An arginine on one helix of a DUF211 domain-containing protein from the TACK group lay beneath the heavy-chain loops of the starting antibody Fv. Nothing was measured in the lab: every structure and effect described here was computed.

Target: MAQRSNNNAKVKYLVLDVLKPHRPSIVDLTRELVIRLPGVTKISTSIVEIDQDTESIKMEIYGNDVKVEEIKRILREYGASLHSIDAVTIEEEWS

Starting Fv: VH: QVQLKQSGAELMKPGASVKISCKATGYTFSTDVFEWVKQRPGHGLEWIGEIALAKGVGNYNEKFKGKATLTADTSSNTAYMQLSSLTSEDSAVYYCARRSVPDDENEPGQYFGFWGQGTSVTVSS VL: DIQLTQSPASLSASVGETVTITCRASGNIEFYLAWYQQKQGKSPQLLVYNVKNLYDGVPSRFSGSGSGTQYSLKINSLQPEDFGNYYCQHLSMPPWTFGGGTKLELK

This is the structural model for those sequences.
């Protein structure tokens, strides 16, 4: 007989709209996120718009049990902010 | 506020291994990063590497790959550094440090804001 | 890897003098440059981050400046407690390299 855990629903994929200062670069910021975030295996980042003081970026985050609050915390260390979650994939896991 | 307490001084024989601990007390997140720094007498500070508390894999200065191994225990908020195949070149004070997070008094940035008291390792000849 | 060269390596000055310590990078550092003070037998303590921002509790007689490959720490009106070693560090890209240090001695 299969048992369901209370936390079977896991975030597997996110698309984030992020506002950041010009520094750090998207290369450095993406490296930091991939290295520090438990459950994250891949992040694809692209610039959407560059303004005088800031950049709007799209971050596609792949993983298992990805935590948005941990992402927001690291972004704050770099002076960046999460504007919106534009897409999410959640999967139910059994075992 | 974060405080870092390191394990005590070590006197070691050449070829041995030593494991140094760094326990954080105060407010700690699983994504916080422990930094490790070496200081030999008459020398400056050398960055060894770092590890995020919950990630389990370190990021190393190339110079220290094969010498230092970084681990962490999330349940005890403790980072560890193991030094292998000790030689006299490994005699130094070793510091752990943590990056600071933004607060009301400081802007976002990257810096080593909190430091342990240091652990002296002496390798006999 | 970016190397940091500090100058001078050592410096003697009197209380009340103004001194400047420099940190030259082998490549451009965009933003993340910090300065630390280390007194004998003690751990380093952060003074300045992001080139020019004073860390909380650091006296206003300390100031940082610079851009590109050239950075400075200035200490106005030296006090007896300012004696010790000073290090710059960049945190733009790994490795997080420190400068070689500057020893500040009071006359």
């Amino acid at each position: 007989m299969a048992q369901r855990s209370n936390n079977n629903a896991k975030v597997k994929y996110l698309v984030l709209d992020v506002l950041k200062p010009h520094r750090p670069s998207i290369v450095d910021l993406t490296r930091e996120l991939v290295i520090r975030l438990p459950g994250v295996t891949k992040i694809s980042t692209s610039i959407v718009e560059i303004d005088q003081d800031t950049e709007s970026i799209k971050m596609e985050i792949y993983g298992n049990d990805v935590k948005v609050e941990e992402i927001k915390r690291i972004l704050r260390e770099y002076g960046a902010s999460l504007h919106s979650i534009d897409a999410v994939t959640i999967e139910e896991e059994w075992s | 506020q974060v405080q870092l307490k390191q394990s005590g001084a070590e006197l070691m024989k050449p070829g041995a291994s030593v494991k140094i601990s760094c326990k954080a007390t105060g407010y700690t997140f699983s994504t916080d990063v422990f930094e490790w720094v070496k200081q030999r007498p008459g020398h400056g500070l050398e960055w060894i590497g770092e590890i995020a508390l919950a990630k389990g894999v370190g990021n190393y200065n190339e110079k220290f790959k094969g010498k230092a191994t970084l681990t962490a225990d999330t349940s005890s908020n403790t980072a560890y550094m193991q030094l292998s195949s000790l030689t006299s070149e490994d005699s130094a004070v070793y510091y752990c440090a943590r990056r600071s997070v933004p607060d009301d008094e400081n802007e976002p940035g990257q810096y080593f804001g909190f430091w342990g008291q240091g652990t002296s390792v002496t390798v006999s000849s | 890897d970016i190397q940091l060269t500090q100058s001078p390596a050592s410096l003697s000055a009197s209380v009340g003098e103004t001194v400047t310590i420099t940190c030259r990078a082998s490549g451009n550092i965009e933003f993340y440059l910090a300065w630390y003070q280390q007194k004998q037998g003690k751990s380093p303590q952060l003074l300045v981050y992001n080139v020019k921002n004073l860390y909380d509790g650091v006296p206003s007689r300390f100031s940082g400046s610079g851009s590109g490959t050239q950075y400075s720490l200035k200490i106005n009106s030296l006090q007896p407690e300012d004696f010790g070693n000073y290090y710059c560090q960049h945190l733009s890209m790994p490795p997080w390299t420190f400068g070689g240090g500057t020893k500040l001695e009071l006359k």

That arginine was R36. Binder residues are marked VH or VL and numbered sequentially along each chain; unmarked residues belong to the target. Each mutant was made from the working design, the best so far, and compared with it.

## Mutant 1: VH A52M + VL S92N

VH A52, in CDR-H2, rested against R36, while VL S92, in CDR-L3, only grazed D28. The pair was predicted to reduce affinity sharply. No reliable complex emerged. Methionine may have crowded R36, but the two replacements could not be separated.

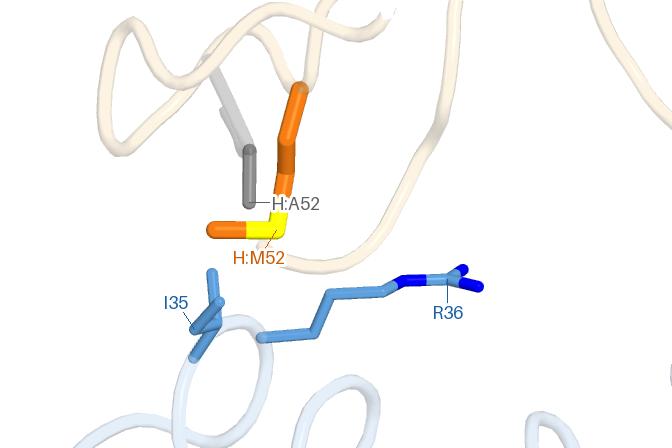
VH A52M near I35 and R36, with the old side chain gray, the new one orange and target residues blue. These views use one predicted model apiece and draw its polar contacts as dashes; some don't hold up in repeat predictions, and the text doesn't count them.

## Mutant 2: VH T31L + VH R99H

VH T31, in CDR-H1, hydrogen-bonded to R36 through backbone and touched E70 and I74. VH R99, in CDR-H3, formed a salt bridge with E32 but also lay near R36. The computed binding call was a large loss. The Fv had no dependable placement; leucine's bulk or the loss of arginine's charge could have been responsible.

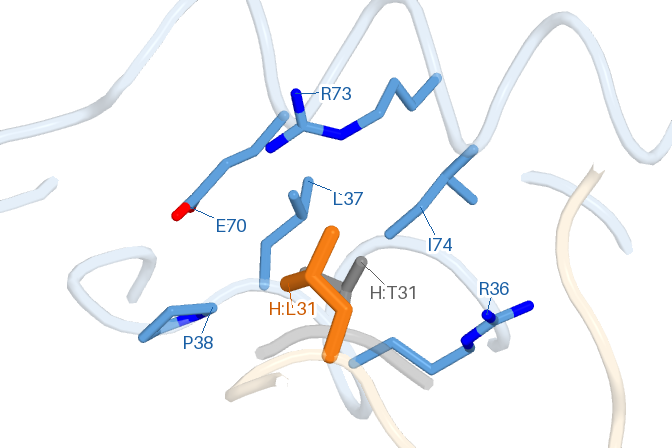
VH T31L among R36, E70, R73 and I74.

## Mutant 3: VH A52D

This replacement put an acid where alanine met R36. The variant was predicted to be strongly affinity-lowering. Despite the complementary charge, its position on the target remained uncertain, suggesting that the spot suited a small, uncharged side chain.

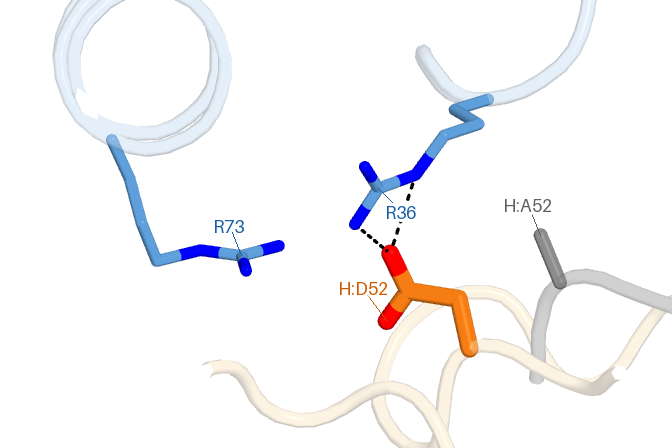
VH A52D with R36 and R73.

## Mutant 4: VH T31S + VL Y32W

VH T31 sat among R36, E70 and I74, and VL Y32, in CDR-L1, lay against P24. Given both replacements, the Fv was expected to bind much better, and this became the working design.

The Fv shifted on the target. VH S31 kept threonine's contacts and added side-chain and backbone hydrogen bonds to E70, while VL W32 lay across E77, Y78 and G79. VH P102 lost its packing against R76 and E77. Dropping a methyl group may have let CDR-H1 settle closer, and the larger ring may have covered more surface, but neither replacement was tested alone.

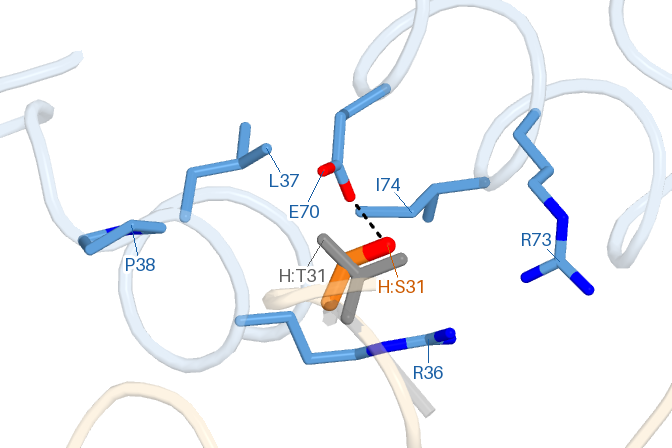
VH T31S among R36, E70, R73 and I74.

## Mutant 5: VH S30R

VH S30, in CDR-H1, touched P38 and hydrogen-bonded to E70. The arginine variant probably bound worse, by prediction. It still reached P38 but lost the bond to E70, and VH R99 lost the salt bridge it had been making with E77. A short hydroxyl apparently met E70 better than a long, positive side chain did.

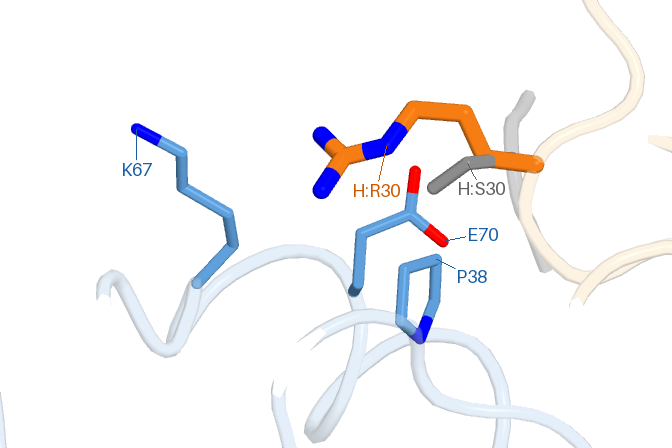
VH S30R with P38, K67 and E70.

## Mutant 6: VL M93Q

VL M93, in CDR-L3, lay against R23. Modelled binding by the glutamine variant trailed that of the working design. Glutamine gained a hydrogen bond to R23, but VH F29, VH S30 and VH A54 each lost a contact. An exposed hydrogen bond competes with water and may not have repaid the lost nonpolar packing.

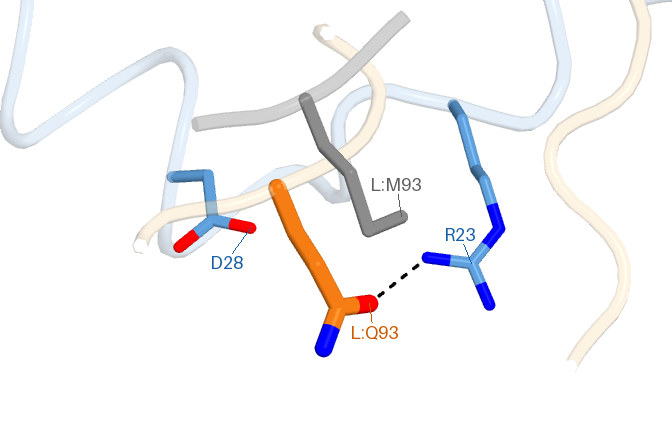
VL M93Q with R23 and D28.

## Mutant 7: VH E105D

VH E105, in CDR-H3, made a backbone hydrogen bond with R76. Shortening it was predicted to reduce affinity. Aspartate kept the charge but held no consistent target contact. Since the lost bond involved backbone, the replacement may have acted by altering the loop's shape.

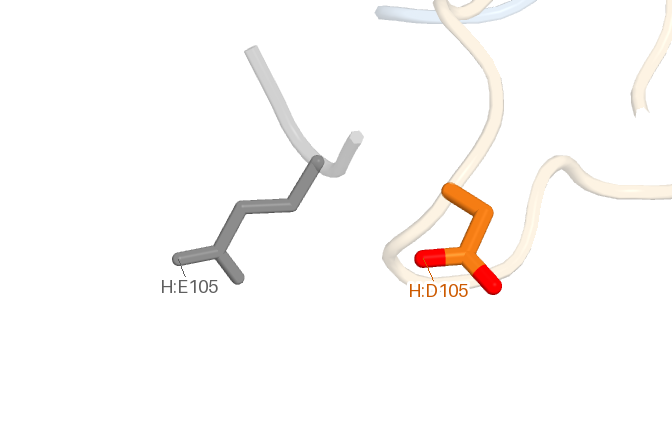
VH E105D, with the old binder laid onto the new pose and no target residue close enough to draw.

## Mutant 8: VH V57Q

VH V57, in CDR-H2, packed against I35. The predicted binding call for glutamine was a loss. It still touched I35, so the contacts alone did not explain the result; a polar amide may simply be a poorer partner for isoleucine than valine is.

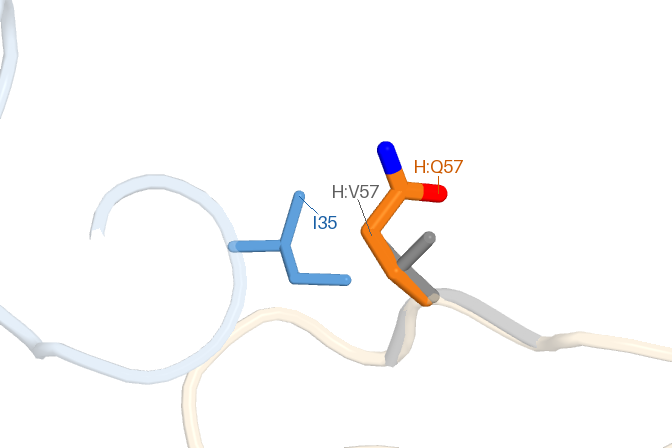
VH V57Q beside I35.

## Mutant 9: VH A52D

Aspartate was tried again, now with VH A52 only brushing I35 and R36. The variant was computed to be strongly affinity-lowering. VH D52 formed salt bridges with R36 and R73, but the Fv moved, pulling VH F29 off E70 and R73, and VH S30 off P38. The new ion pairs seemed to come at the expense of CDR-H1's fit.

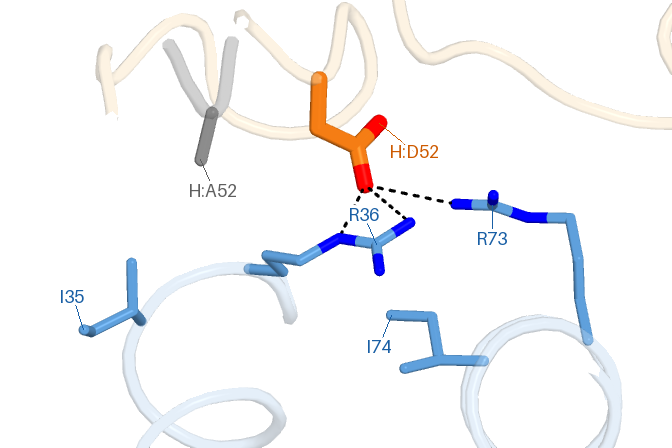
VH A52D among I35, R36, R73 and I74.

## Mutant 10: VH S30N + VH V101I

VH S30 contacted P38 and E70, while VH V101, in CDR-H3, packed against R73, R76 and E77. With these slightly larger residues, the Fv was expected to bind worse. VH N30 lost the E70 bond and merely skimmed R36 and P38, and VH I101 made no lasting contact. Either could have caused the loss, though the missing E70 bond echoed VH S30R.

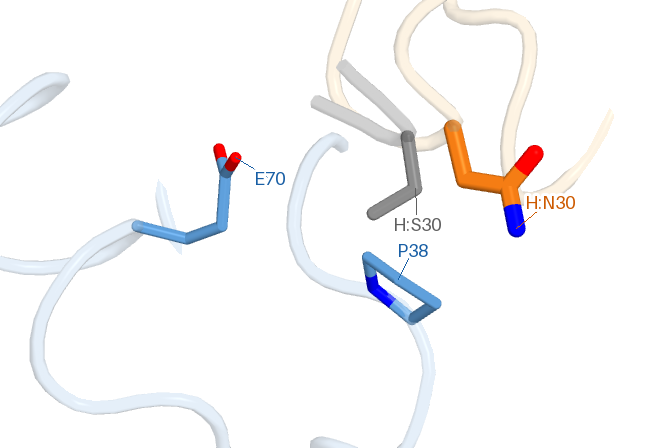
VH S30N with P38 and E70.

## Mutant 11: VH Q110M

VH Q110, in CDR-H3, rested on E77. The methionine variant probably bound better, according to the prediction, and became the working design. VH M110 kept that contact, and VH R99 gained packing against E77. Methionine may have suited the glutamate's nonpolar stem, leaving its charged tip to the arginine.

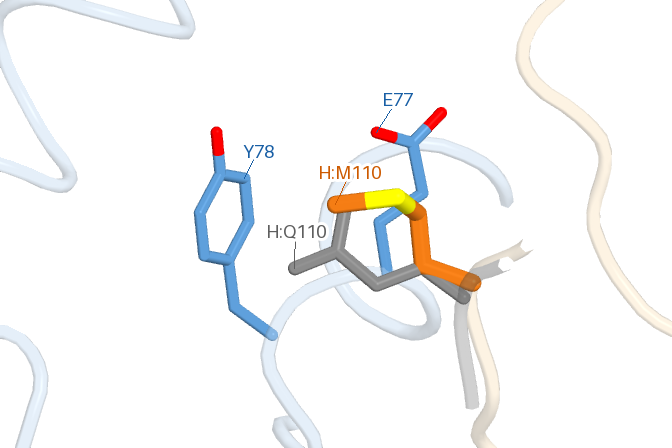
VH Q110M with E77 and Y78.

## Mutant 12: VH S31Q + VH K55H

VH S31 hydrogen-bonded to R36 and E70 and touched I74. VH K55, in CDR-H2, bonded to the backbone of V34, L37 and V40 and lay against I35 and P38. Predicted binding by the double mutant fell far short of the working design's.

VH H55 kept the backbone bonds but left P38. VH Q31 and its neighbour VH S30 both lost their bonds to E70, and VH R99 swapped E77 for E32. Glutamine may have been too large, although histidine's weaker charge could also have mattered.

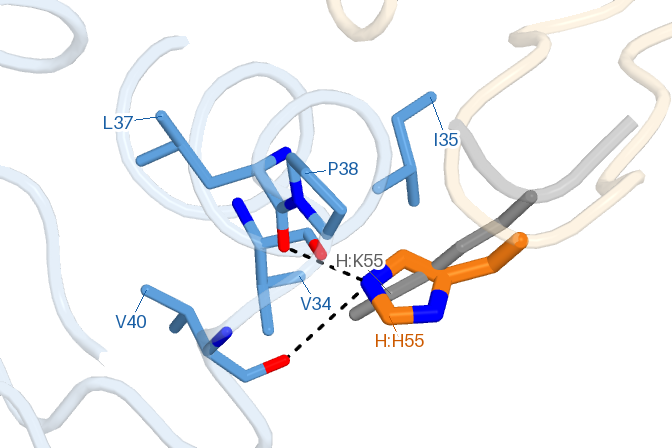
VH K55H among V34, I35, L37, P38 and V40.

## Mutant 13: VL S92Y

VL S92 now hydrogen-bonded to R23. Tyrosine was predicted to enhance affinity and was carried into the working design. VL Y92 made a backbone hydrogen bond with R23 and also packed against it. Aromatic rings pair well with arginine, which plausibly accounted for the gain.

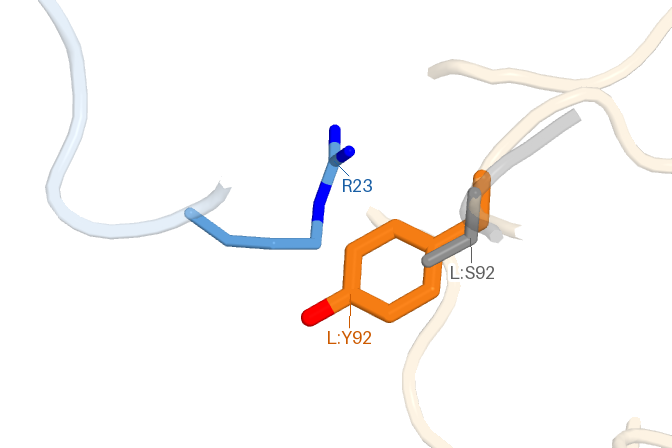
VL S92Y beside R23.

## Mutant 14: VH K55V

VH K55 reached the backbone of V34, L37 and V40 while touching I35 and P38. The computed binding call for valine was a large loss. Only the I35 contact survived, and VH S30, VH S31 and VH A54 lost packing too. Lysine's positive tip probably capped backbone carbonyls at the helix end, which valine cannot do.

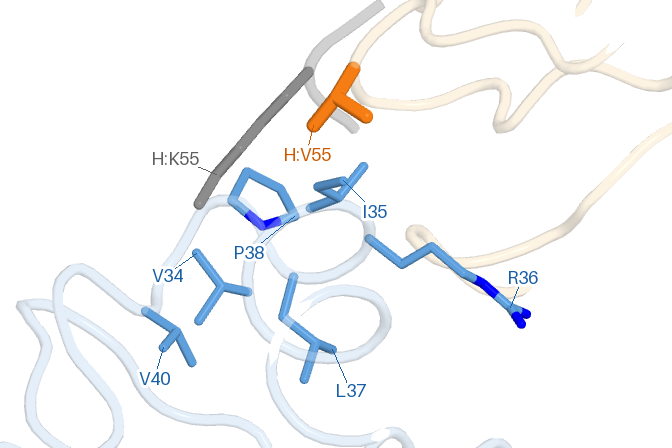
VH K55V among V34, I35, L37, P38 and V40.

## Mutant 15: VL M93I

By this point VL M93 made only glancing contact with R23. The isoleucine variant was predicted to be affinity-preserving, and the working design kept methionine. VL I93 packed against R23 without evident benefit. Together with the glutamine result, this suggested a preference for nonpolar character more than for a particular shape.

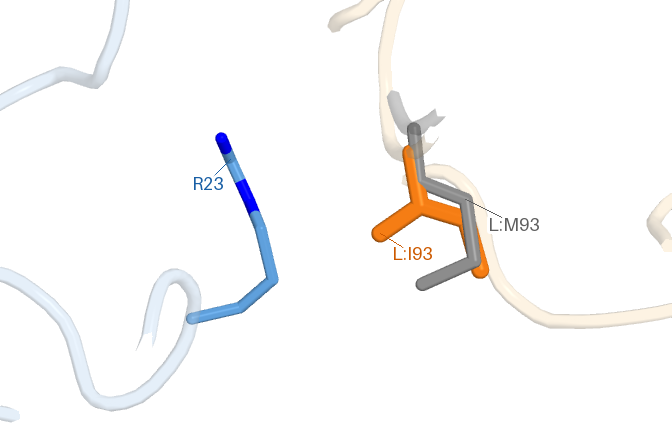
VL M93I beside R23.

## The final design

The best design was mutant 13, carrying VH T31S + VH Q110M + VL Y32W + VL S92Y. Its interface was modelled with confidence, and it was predicted to bind far better than the starting Fv.

Final Fv: VH: QVQLKQSGAELMKPGASVKISCKATGYTFSSDVFEWVKQRPGHGLEWIGEIALAKGVGNYNEKFKGKATLTADTSSNTAYMQLSSLTSEDSAVYYCARRSVPDDENEPGMYFGFWGQGTSVTVSS VL: DIQLTQSPASLSASVGETVTITCRASGNIEFWLAWYQQKQGKSPQLLVYNVKNLYDGVPSRFSGSGSGTQYSLKINSLQPEDFGNYYCQHLYMPPWTFGGGTKLELK

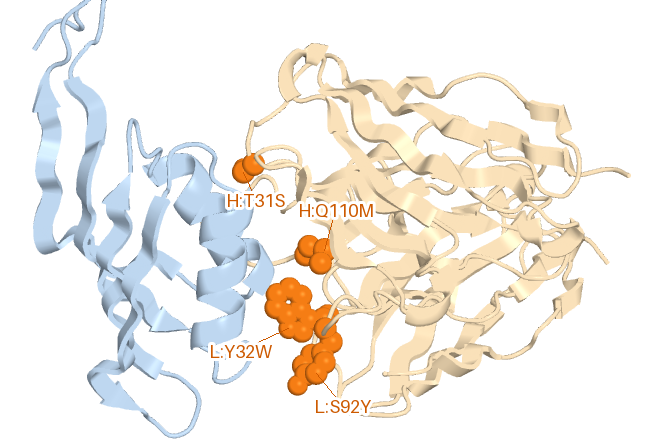
The final complex, with the target pale blue, the binder pale orange and side chains that differ from the start as orange spheres.

## What the target wants

The predictions favored small hydroxyl side chains at VH 30 and VH 31, bonding to E70, and lysine at VH 55, reaching the backbone of V34, L37 and V40. CDR-H3 held R76 through backbone hydrogen bonds, with glutamate preferred at VH 105. E77 was surrounded by VH R99, VH V101, VH M110 and VL W32, although the tryptophan's own contribution was never isolated. Nonpolar residues were favored at VH 57, against I35, and at VL 93, with an aromatic ring at VL 92 against R23.

The predictions argued against enlarging VH 30, VH 31 or VH 52, removing the hydrogen-bond donor at VH 55, and putting amides at the nonpolar contacts. They also disfavored an acid at VH 52, even when it formed salt bridges: new polar contacts did not help when the surrounding fit was lost.